# Reading a minibinder's interface with a Frankia polyketide cyclase

The starting design is a 74-residue minibinder. In the model, its first strand pairs with a target strand through backbone hydrogen bonds, while its first helix and the following loop rest against a target helix. The target is a Frankia protein of the polyketide cyclase/dehydrase and lipid transport family, possibly just one domain of it.

Target sequence: MLDTTLEASLTIPRPPADVHAFMTTPDNWAAASPLTESIRGENTDRPATLGTTFVDVLRLGEAAMTVEVEWTVTRDEPGITWQIATDPPASSDPADGRVHVTLTYAYADSPLGTGSTLLTRVVRATYPGSAPLPLAYRDTFTNQAAANHFLAAMRDTMLARPRGMSTAIPRQG

Starting binder sequence: MRVRFDADSDDPEVRLALELLREFIQQTVPFLAEQPADMTSRRRVVTDDGTEYTATVSGSPGDGDVDVTFRVRR

Predicted complex (target, then binder):
């Protein structure tokens, strides 16, 4: 079994509350990132709070495939931290092949001063010990290049909006 | 950019860990070099024996430099 952690951080010139509101509104992921094909669920146009569930349809870029992930918000301290997890860990069945994933946002004051946020995103993925996932799926599901691109795209989209806007970008189609 | 680890291992888990870190560095360095603001990215892989393989890439937009570190901790 592999236990992998992907961490990325960047500075956003916005207060932690604004960063939290934008980053935790699932509709913003689909609007800002090419790695999210769609979001399904109720009230996905607002910050997801503790116990909320929604479906994230991820593009697996190298395979031209999609994977549906049901996320549950397992931690929510606005402006401090937020966590989602896949529900629950896959069974011990080797043929199941599912990956247990947690994704955590943490917000800290930026070294650049007040009104800026150091956003840290941590993704932890645990693979079943006896089930061989194809290397492409394991790497794609925990792909660090995708995580970096996602963060940069979300930052750029957030900064393109007027200050204080925390609502989702309108969906198209 | 191409990155190669000049390390041989018969352990498939170690080979997978090194391949994941190689791909991480190759994808991350050019991306962070293009970013308009500071960005740091880290990947850590832990094998069943508890060995930690960590790569960190840090970009600074002011000078275009990208720093890469690689660590193994047993």
């Amino acid at each position: 079994m592999l236990d992998t952690t992907l961490e990325a951080s960047l500075t956003i010139p916005r207060p932690p509350a604004d960063v939290h509101a934008f980053m935790t509104t699932p509709d913003n992921w689909a609007a800002a990132s090419p790695l999210t094909e769609s979001i399904r669920g109720e009230n996905t146009d607002r910050p997801a709070t503790l116990g909320t569930t929604f479906v994230d349809v991820l593009r697996l870029g190298e395979a031209a495939m999609t994977v549906e992930v049901e996320w549950t918000v397992t931690r929510d301290e606005p402006g401090i931290t937020w966590q989602i997890a896949t529900d629950p860990p896959a069974s011990s069945d080797p043929a199941d092949g599912r990956v247990h994933v947690t994704l955590t946002y943490a917000y800290a004051d930026s070294p650049l001063g007040t009104g800026s946020t150091l956003l840290t995103r941590v993704v932890r993925a645990t693979y079943p010990g006896s089930a061989p996932l194809p290397l492409a799926y394991r790497d794609t599901f925990t792909n660090q290049a995708a995580a970096n691109h996602f963060l940069a795209a979300m930052r750029d989209t957030m900064l393109a909006r007027p200050r204080g806007m925390s609502t989702a970008i309108p969906r198209q189609g | 950019m191409r990155v190669r680890f000049d390390a041989d291992s018969d352990d498939p888990e170690v080979r997978l860990a090194l391949e994941l870190l190689r791909e991480f560095i190759q994808q991350t360095v050019p991306f962070l070099a293009e970013q308009p603001a500071d960005m740091t990215s880290r990947r850590r892989v832990v094998t069943d024996d508890g060995t930690e393989y960590t790569a960190t890439v840090s970009g600074s937009p002011g000078d275009g430099d990208v720093d890469v570190t690689f660590r193994v901790r047993r």

All structures and outcomes here are a model's predictions, plausible but never measured. Each variant makes substitutions in the running best, initially the starting design, and is compared with it.

## The strand pairing and nearby helix and loop

Q: Is the V46I variant a predicted gain, a loss, or neutral for binding?

A: Neutral. In the binder's strand, position 46 makes a backbone hydrogen bond to target D3 as either valine or isoleucine. Both are branched residues suited to strands, which may explain the tie. The starting design remains the running best.

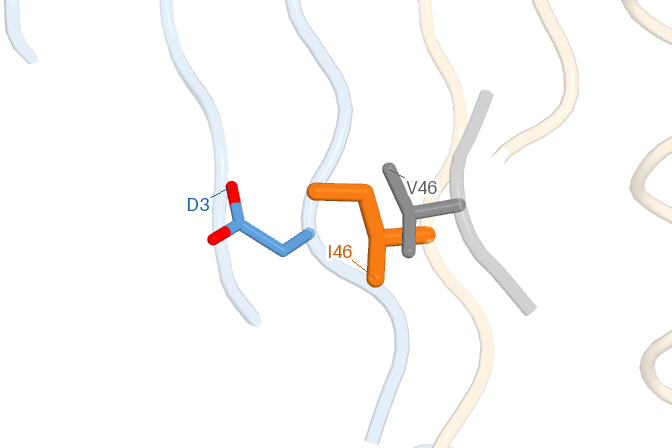
V46I beside target D3, with the old side chain gray, the new one orange and target residues blue. Only one of the repeated predictions is pictured each time, with dashes for its possible hydrogen bonds; only those that persist from model to model count as bonds in the text.

Q: Is binding lost with T28F and M39S together?

A: Yes, predicted binding declines. Binder T28, in the helix, hydrogen bonds to target N148, and binder M39, in the strand, packs against target L10, N148 and L151. Phenylalanine lacks the hydroxyl and serine lacks the hydrophobic reach. The variant has no reliable pose, and either substitution could be responsible. Both are dropped.

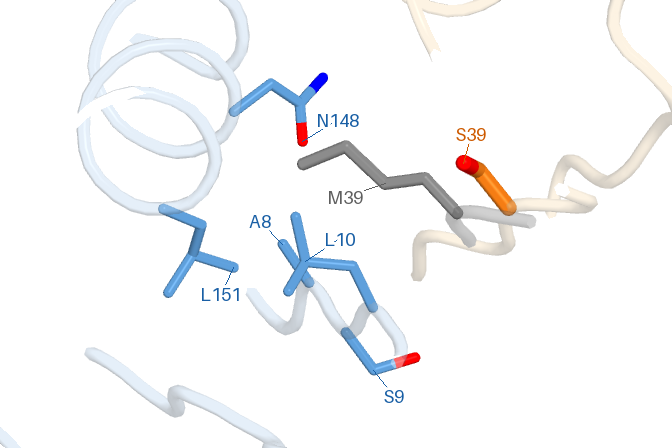
M39S with target A8, S9, L10, N148 and L151.

Q: What is your verdict on P36K: a help, a hindrance, or neither?

A: Neither, by prediction. The binder's loop proline lies against target R155, whereas lysine finds no lasting partner. Elsewhere, binder E19 and E23 gain salt bridges to target R138, perhaps offsetting the loss. The running best keeps P36.

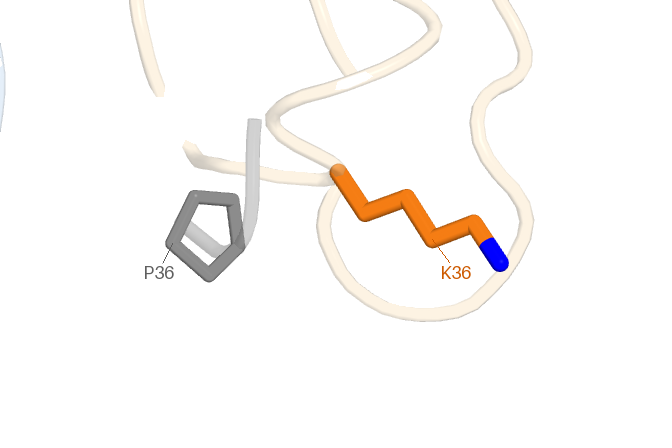
P36K, with the old binder laid onto the new pose and no target residue close enough to draw.

Q: How would you rate T28S with V46T?

A: Strongly beneficial, the model predicts. Binder S28 keeps the hydrogen bond to target N148, and T46 keeps the backbone bond to target D3. Binder E23 gains a salt bridge to target R138, and binder R43 packs against target T142, but both contacts also appeared with the neutral P36K. The contacts therefore do not explain so large a gain, and neither substitution can be credited alone. This variant becomes the running best.

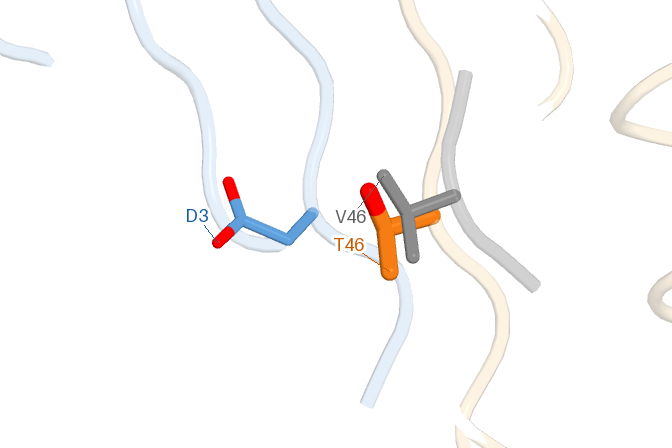
V46T beside target D3.

## Contacts with the target's helix and strand

Q: Is F31T harmful or helpful?

A: Very harmful, according to the prediction. The ring of binder F31, in the helix, covers target N148, H149 and A152. Threonine no longer reaches A152, and hydrogen bonds from binder S28 to target N148 and binder Q35 to target R155 disappear. A broad side chain may steady this whole patch. F31 stays.

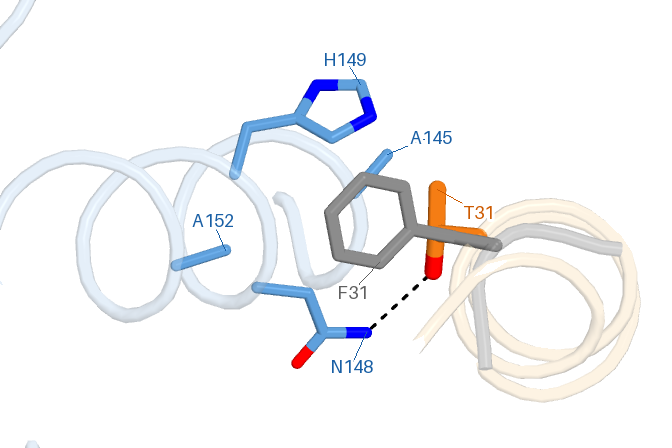
F31T with target A145, N148, H149 and A152.

Q: Q35K with R42Q: keep or toss?

A: Toss; predicted binding worsens sharply. Binder Q35, in the loop, hydrogen bonds to target R155, while binder R42, in the strand, forms a backbone bond and a salt bridge with target E7. Lysine would put like charges together, and glutamine cannot form a salt bridge. No dependable pose emerges, and the two effects cannot be separated.

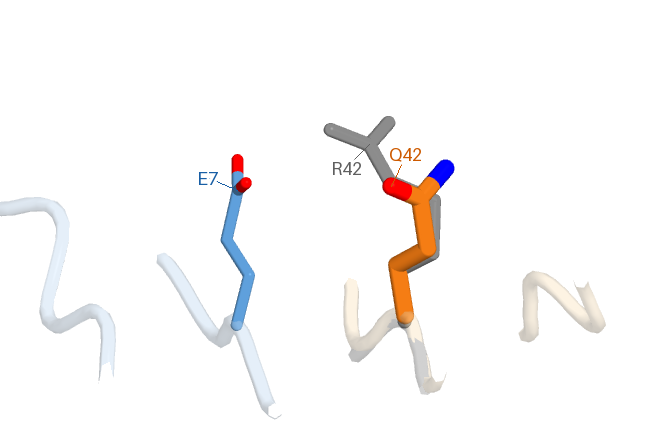
R42Q beside target E7.

Q: Does the F31L variant count as a gain, a loss, or neutral?

A: A large predicted loss. Leucine is hydrophobic, yet the model cannot place this variant with confidence. Together with F31T, this suggests that the surface formed by target N148, H149 and A152 needs the size or flatness of the ring. The running best is unchanged.

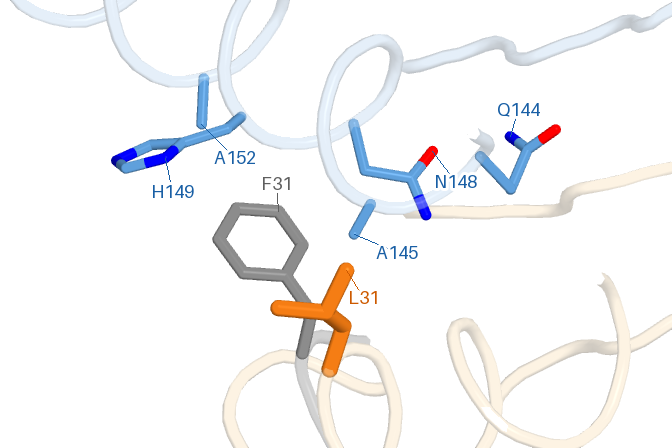
F31L with target Q144, A145, N148, H149 and A152.

Q: Is binding lost with M39D and R44Y?

A: Yes, predicted binding falls steeply. Binder D39 only grazes target S9 and L10, giving up methionine's packing against L10, N148 and L151. Binder Y44 retains the backbone bond to target T5 and adds packing there. A charge beside target leucines is the likelier culprit, though it is not tested alone. Neither substitution is kept.

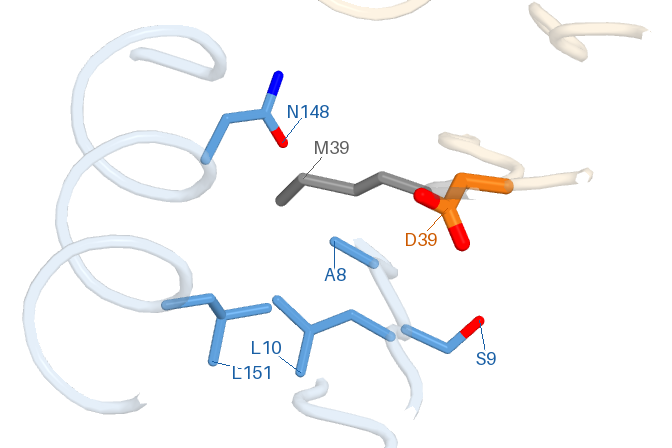
M39D with target A8, S9, L10, N148 and L151.

Q: Would you call M1G with Q35E a help, a hindrance, or neither?

A: A hindrance, in the model. Binder position 1 has no stable target contact before or after. Binder E35 turns the hydrogen bond with target R155 into a salt bridge, but binder P36 loses its packing on R155, and binder S28 its bond to target N148. An attractive charge pair does not guarantee a better interface, although the glycine may share the blame. Both are discarded.

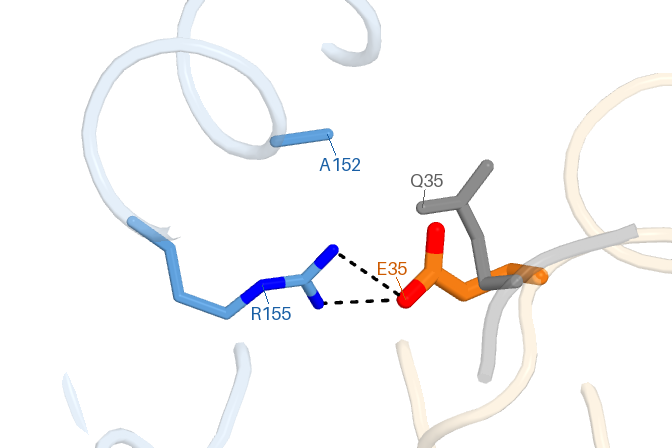
Q35E with target A152 and R155.

## Side chains along the strand and helix

Q: How does R44K rate as a modification?

A: Neutral, by the model's estimate. Arginine and lysine both hold the binder's strand to target T5 through the backbone. With the charge also conserved, little appears to change. The running best retains R44.

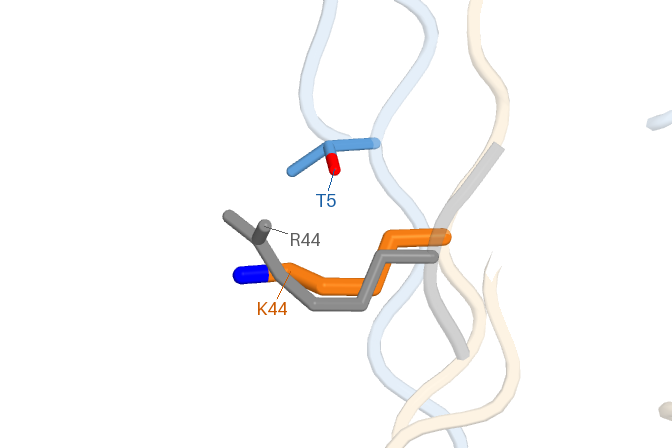
R44K beside target T5.

Q: Is R42L harmful or helpful?

A: It is predicted to be severely harmful, and no trustworthy pose results. Leucine could still offer a backbone bond to target E7, but it cannot pair with that residue's negative charge. This points to the salt bridge as important, consistent with the earlier variant containing R42Q. Binder R42 stays.

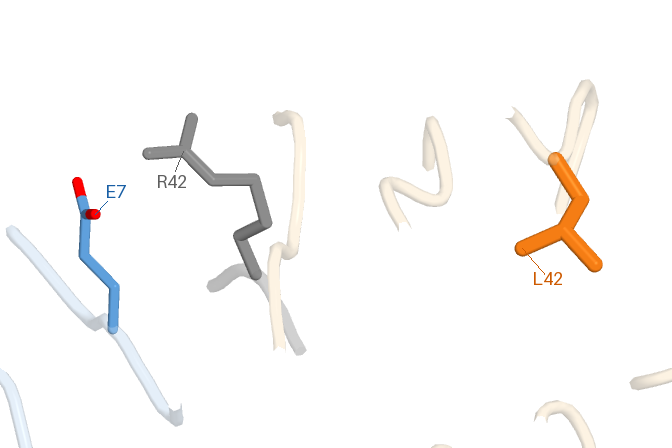
R42L beside target E7, with the variant laid onto the earlier design's pose.

Q: L20F with F31L: keep or toss?

A: Toss; expected binding is far worse. Binder L20, in the helix, only brushes target T4 and T142, while binder F31 covers target N148, H149 and A152. The variant has no convincing pose. F31L does this by itself, so we learn only that L20F does not rescue it.

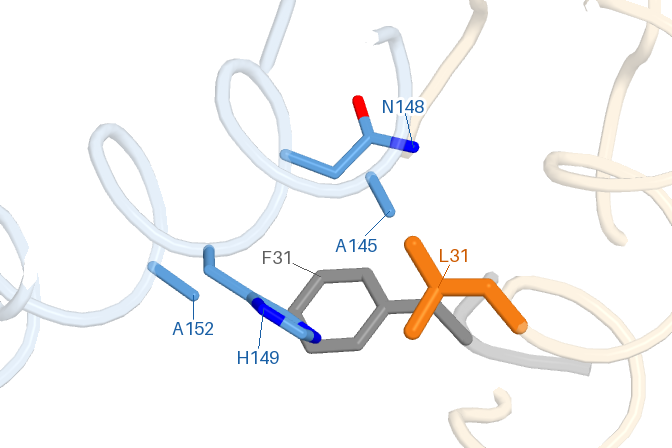
F31L with target A145, N148, H149 and A152.

Q: How would you label the variant with D38Y and R44K: gain, loss, or neutral?

A: A predicted loss. Binder D38, in the loop, lightly touches target S9, L10 and T11, and tyrosine adds only a glancing contact with target L118. Binder K44 keeps its backbone bond to target T5 and adds a bond involving the backbone at target T4. Since R44K alone is neutral, suspicion falls on D38Y, though the contacts show no clear cause. Neither carries forward.

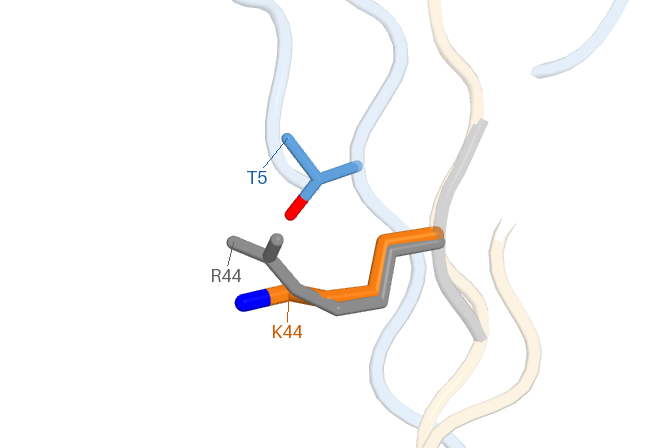
R44K beside target T5.

## The surroundings of target Q144 and N148

Q: Is binding lost with F24T?

A: No, predicted binding improves. In the binder's helix, F24 packs against target Q144. Threonine preserves that packing and adds a hydrogen bond, while binder Q27 also settles against Q144. A smaller side chain may let the helix fit better around this polar residue. This variant becomes the running best.

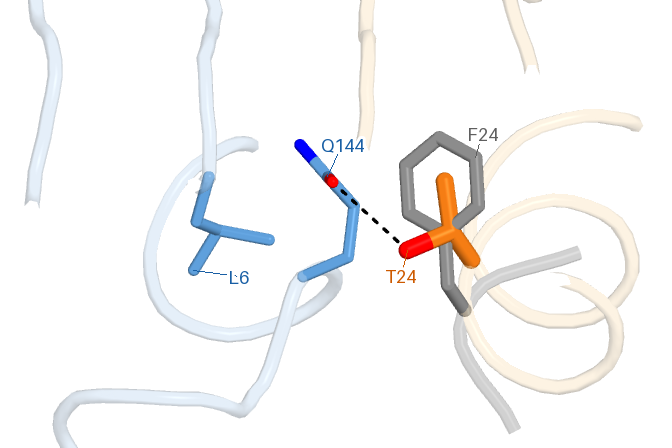
F24T with target L6 and Q144.

Q: What is the verdict on R43A with D48S: a help, a hindrance, or neither?

A: A help, as modelled. Binder R43 packs against target L6 and T142 and hydrogen bonds to the T142 backbone, whereas alanine only skims target T5, L6 and Q144. In the loop, binder S48 keeps aspartate's bond to the backbone of target M1. Binder T24 and Q27 lose their hydrogen bonds to target Q144. Relief of crowding is conceivable, but the contacts do not explain the gain, and neither substitution is isolated. Both enter the running best.

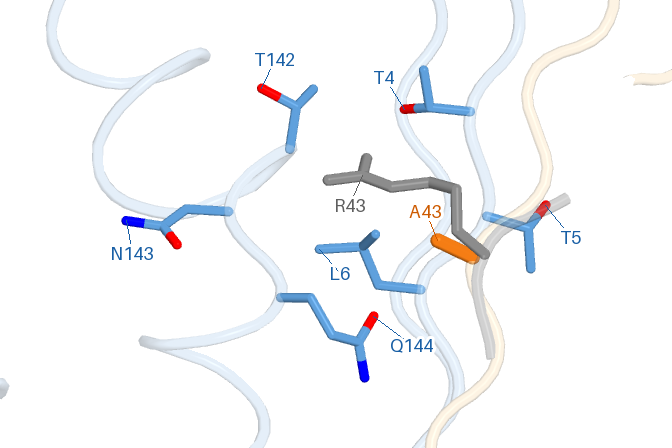
R43A with target T4, T5, L6, T142, N143 and Q144.

Q: How would you rate T24A?

A: Neutral, in the prediction. Binder A24 packs against target Q144 just as threonine does. The hydroxyl is thus dispensable in this setting, suggesting that the earlier gain came from shrinking the side chain. The running best keeps T24.

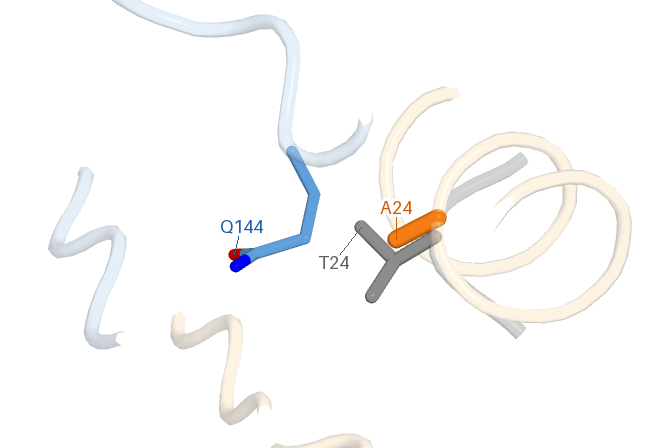
T24A beside target Q144.

Q: Is Q35I harmful or helpful?

A: Markedly harmful, the model indicates. Isoleucine cannot hydrogen bond to target R155 and makes only faint contact with target N148. Binder S28 and F31 also lose their hold on N148, despite new contacts from binder T24 and P36. With the lysine and glutamate variants, this suggests that an uncharged polar group suits the position. Q35 stays.

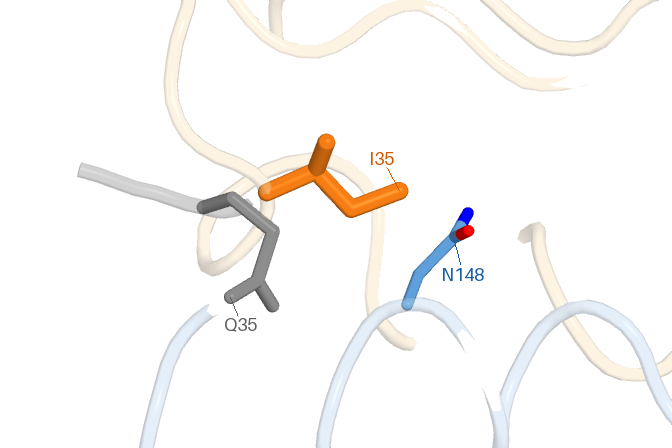
Q35I near target N148, with the old binder laid onto the new pose.

Q: S41N: keep or toss?

A: Toss; predicted binding worsens. Binder S41, in the strand, packs against target Q144 and hydrogen bonds to target N148. Asparagine keeps these contacts and adds a bond to Q144. However, binder S28 loses its bond to N148, and binder F31 and P36 slip off target A152 and R155, respectively. The larger side chain may nudge its neighbors out of place.

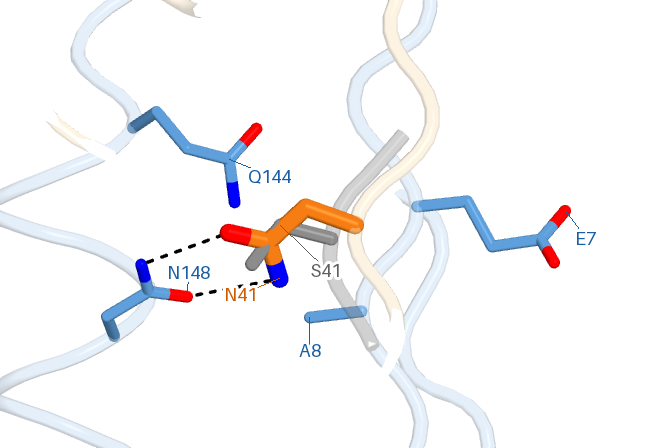
S41N with target E7, A8, Q144 and N148.

## The whole interface

The best design carries F24T, T28S, R43A, V46T and D48S. It is predicted to bind far better than the start, and its interface is modelled with confidence.

Final binder sequence: MRVRFDADSDDPEVRLALELLRETIQQSVPFLAEQPADMTSRARVTTSDGTEYTATVSGSPGDGDVDVTFRVRR

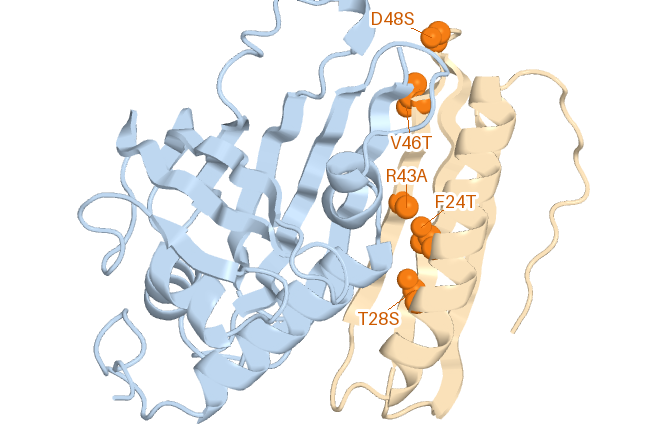
The final complex, with the target pale blue, the binder pale orange and side chains that differ from the start shown as orange spheres.

The predictions favor a binder strand whose positions 40, 42, 44 and 46 pair through the backbone with target S9, E7, T5 and D3. Positions 44 and 46 tolerate similar side chains, while 42 appears to need a positive charge for target E7. Methionine at binder 39 supplies hydrophobic packing against target L10, and both variants placing a short polar residue there fare worse, though each has a second substitution.

Against the target's helix, the predictions favor phenylalanine at binder 31 over N148, H149 and A152, glutamine at 35 for R155, serines at 28 and 41 for N148, and a small residue at 24 beside Q144. They argue against shrinking the ring at 31, removing the charge at 42, making 35 hydrophobic or enlarging 41. They also warn against chasing a new contact at the expense of existing ones, since the bond from binder S28 to target N148 vanishes in several of the poorer variants.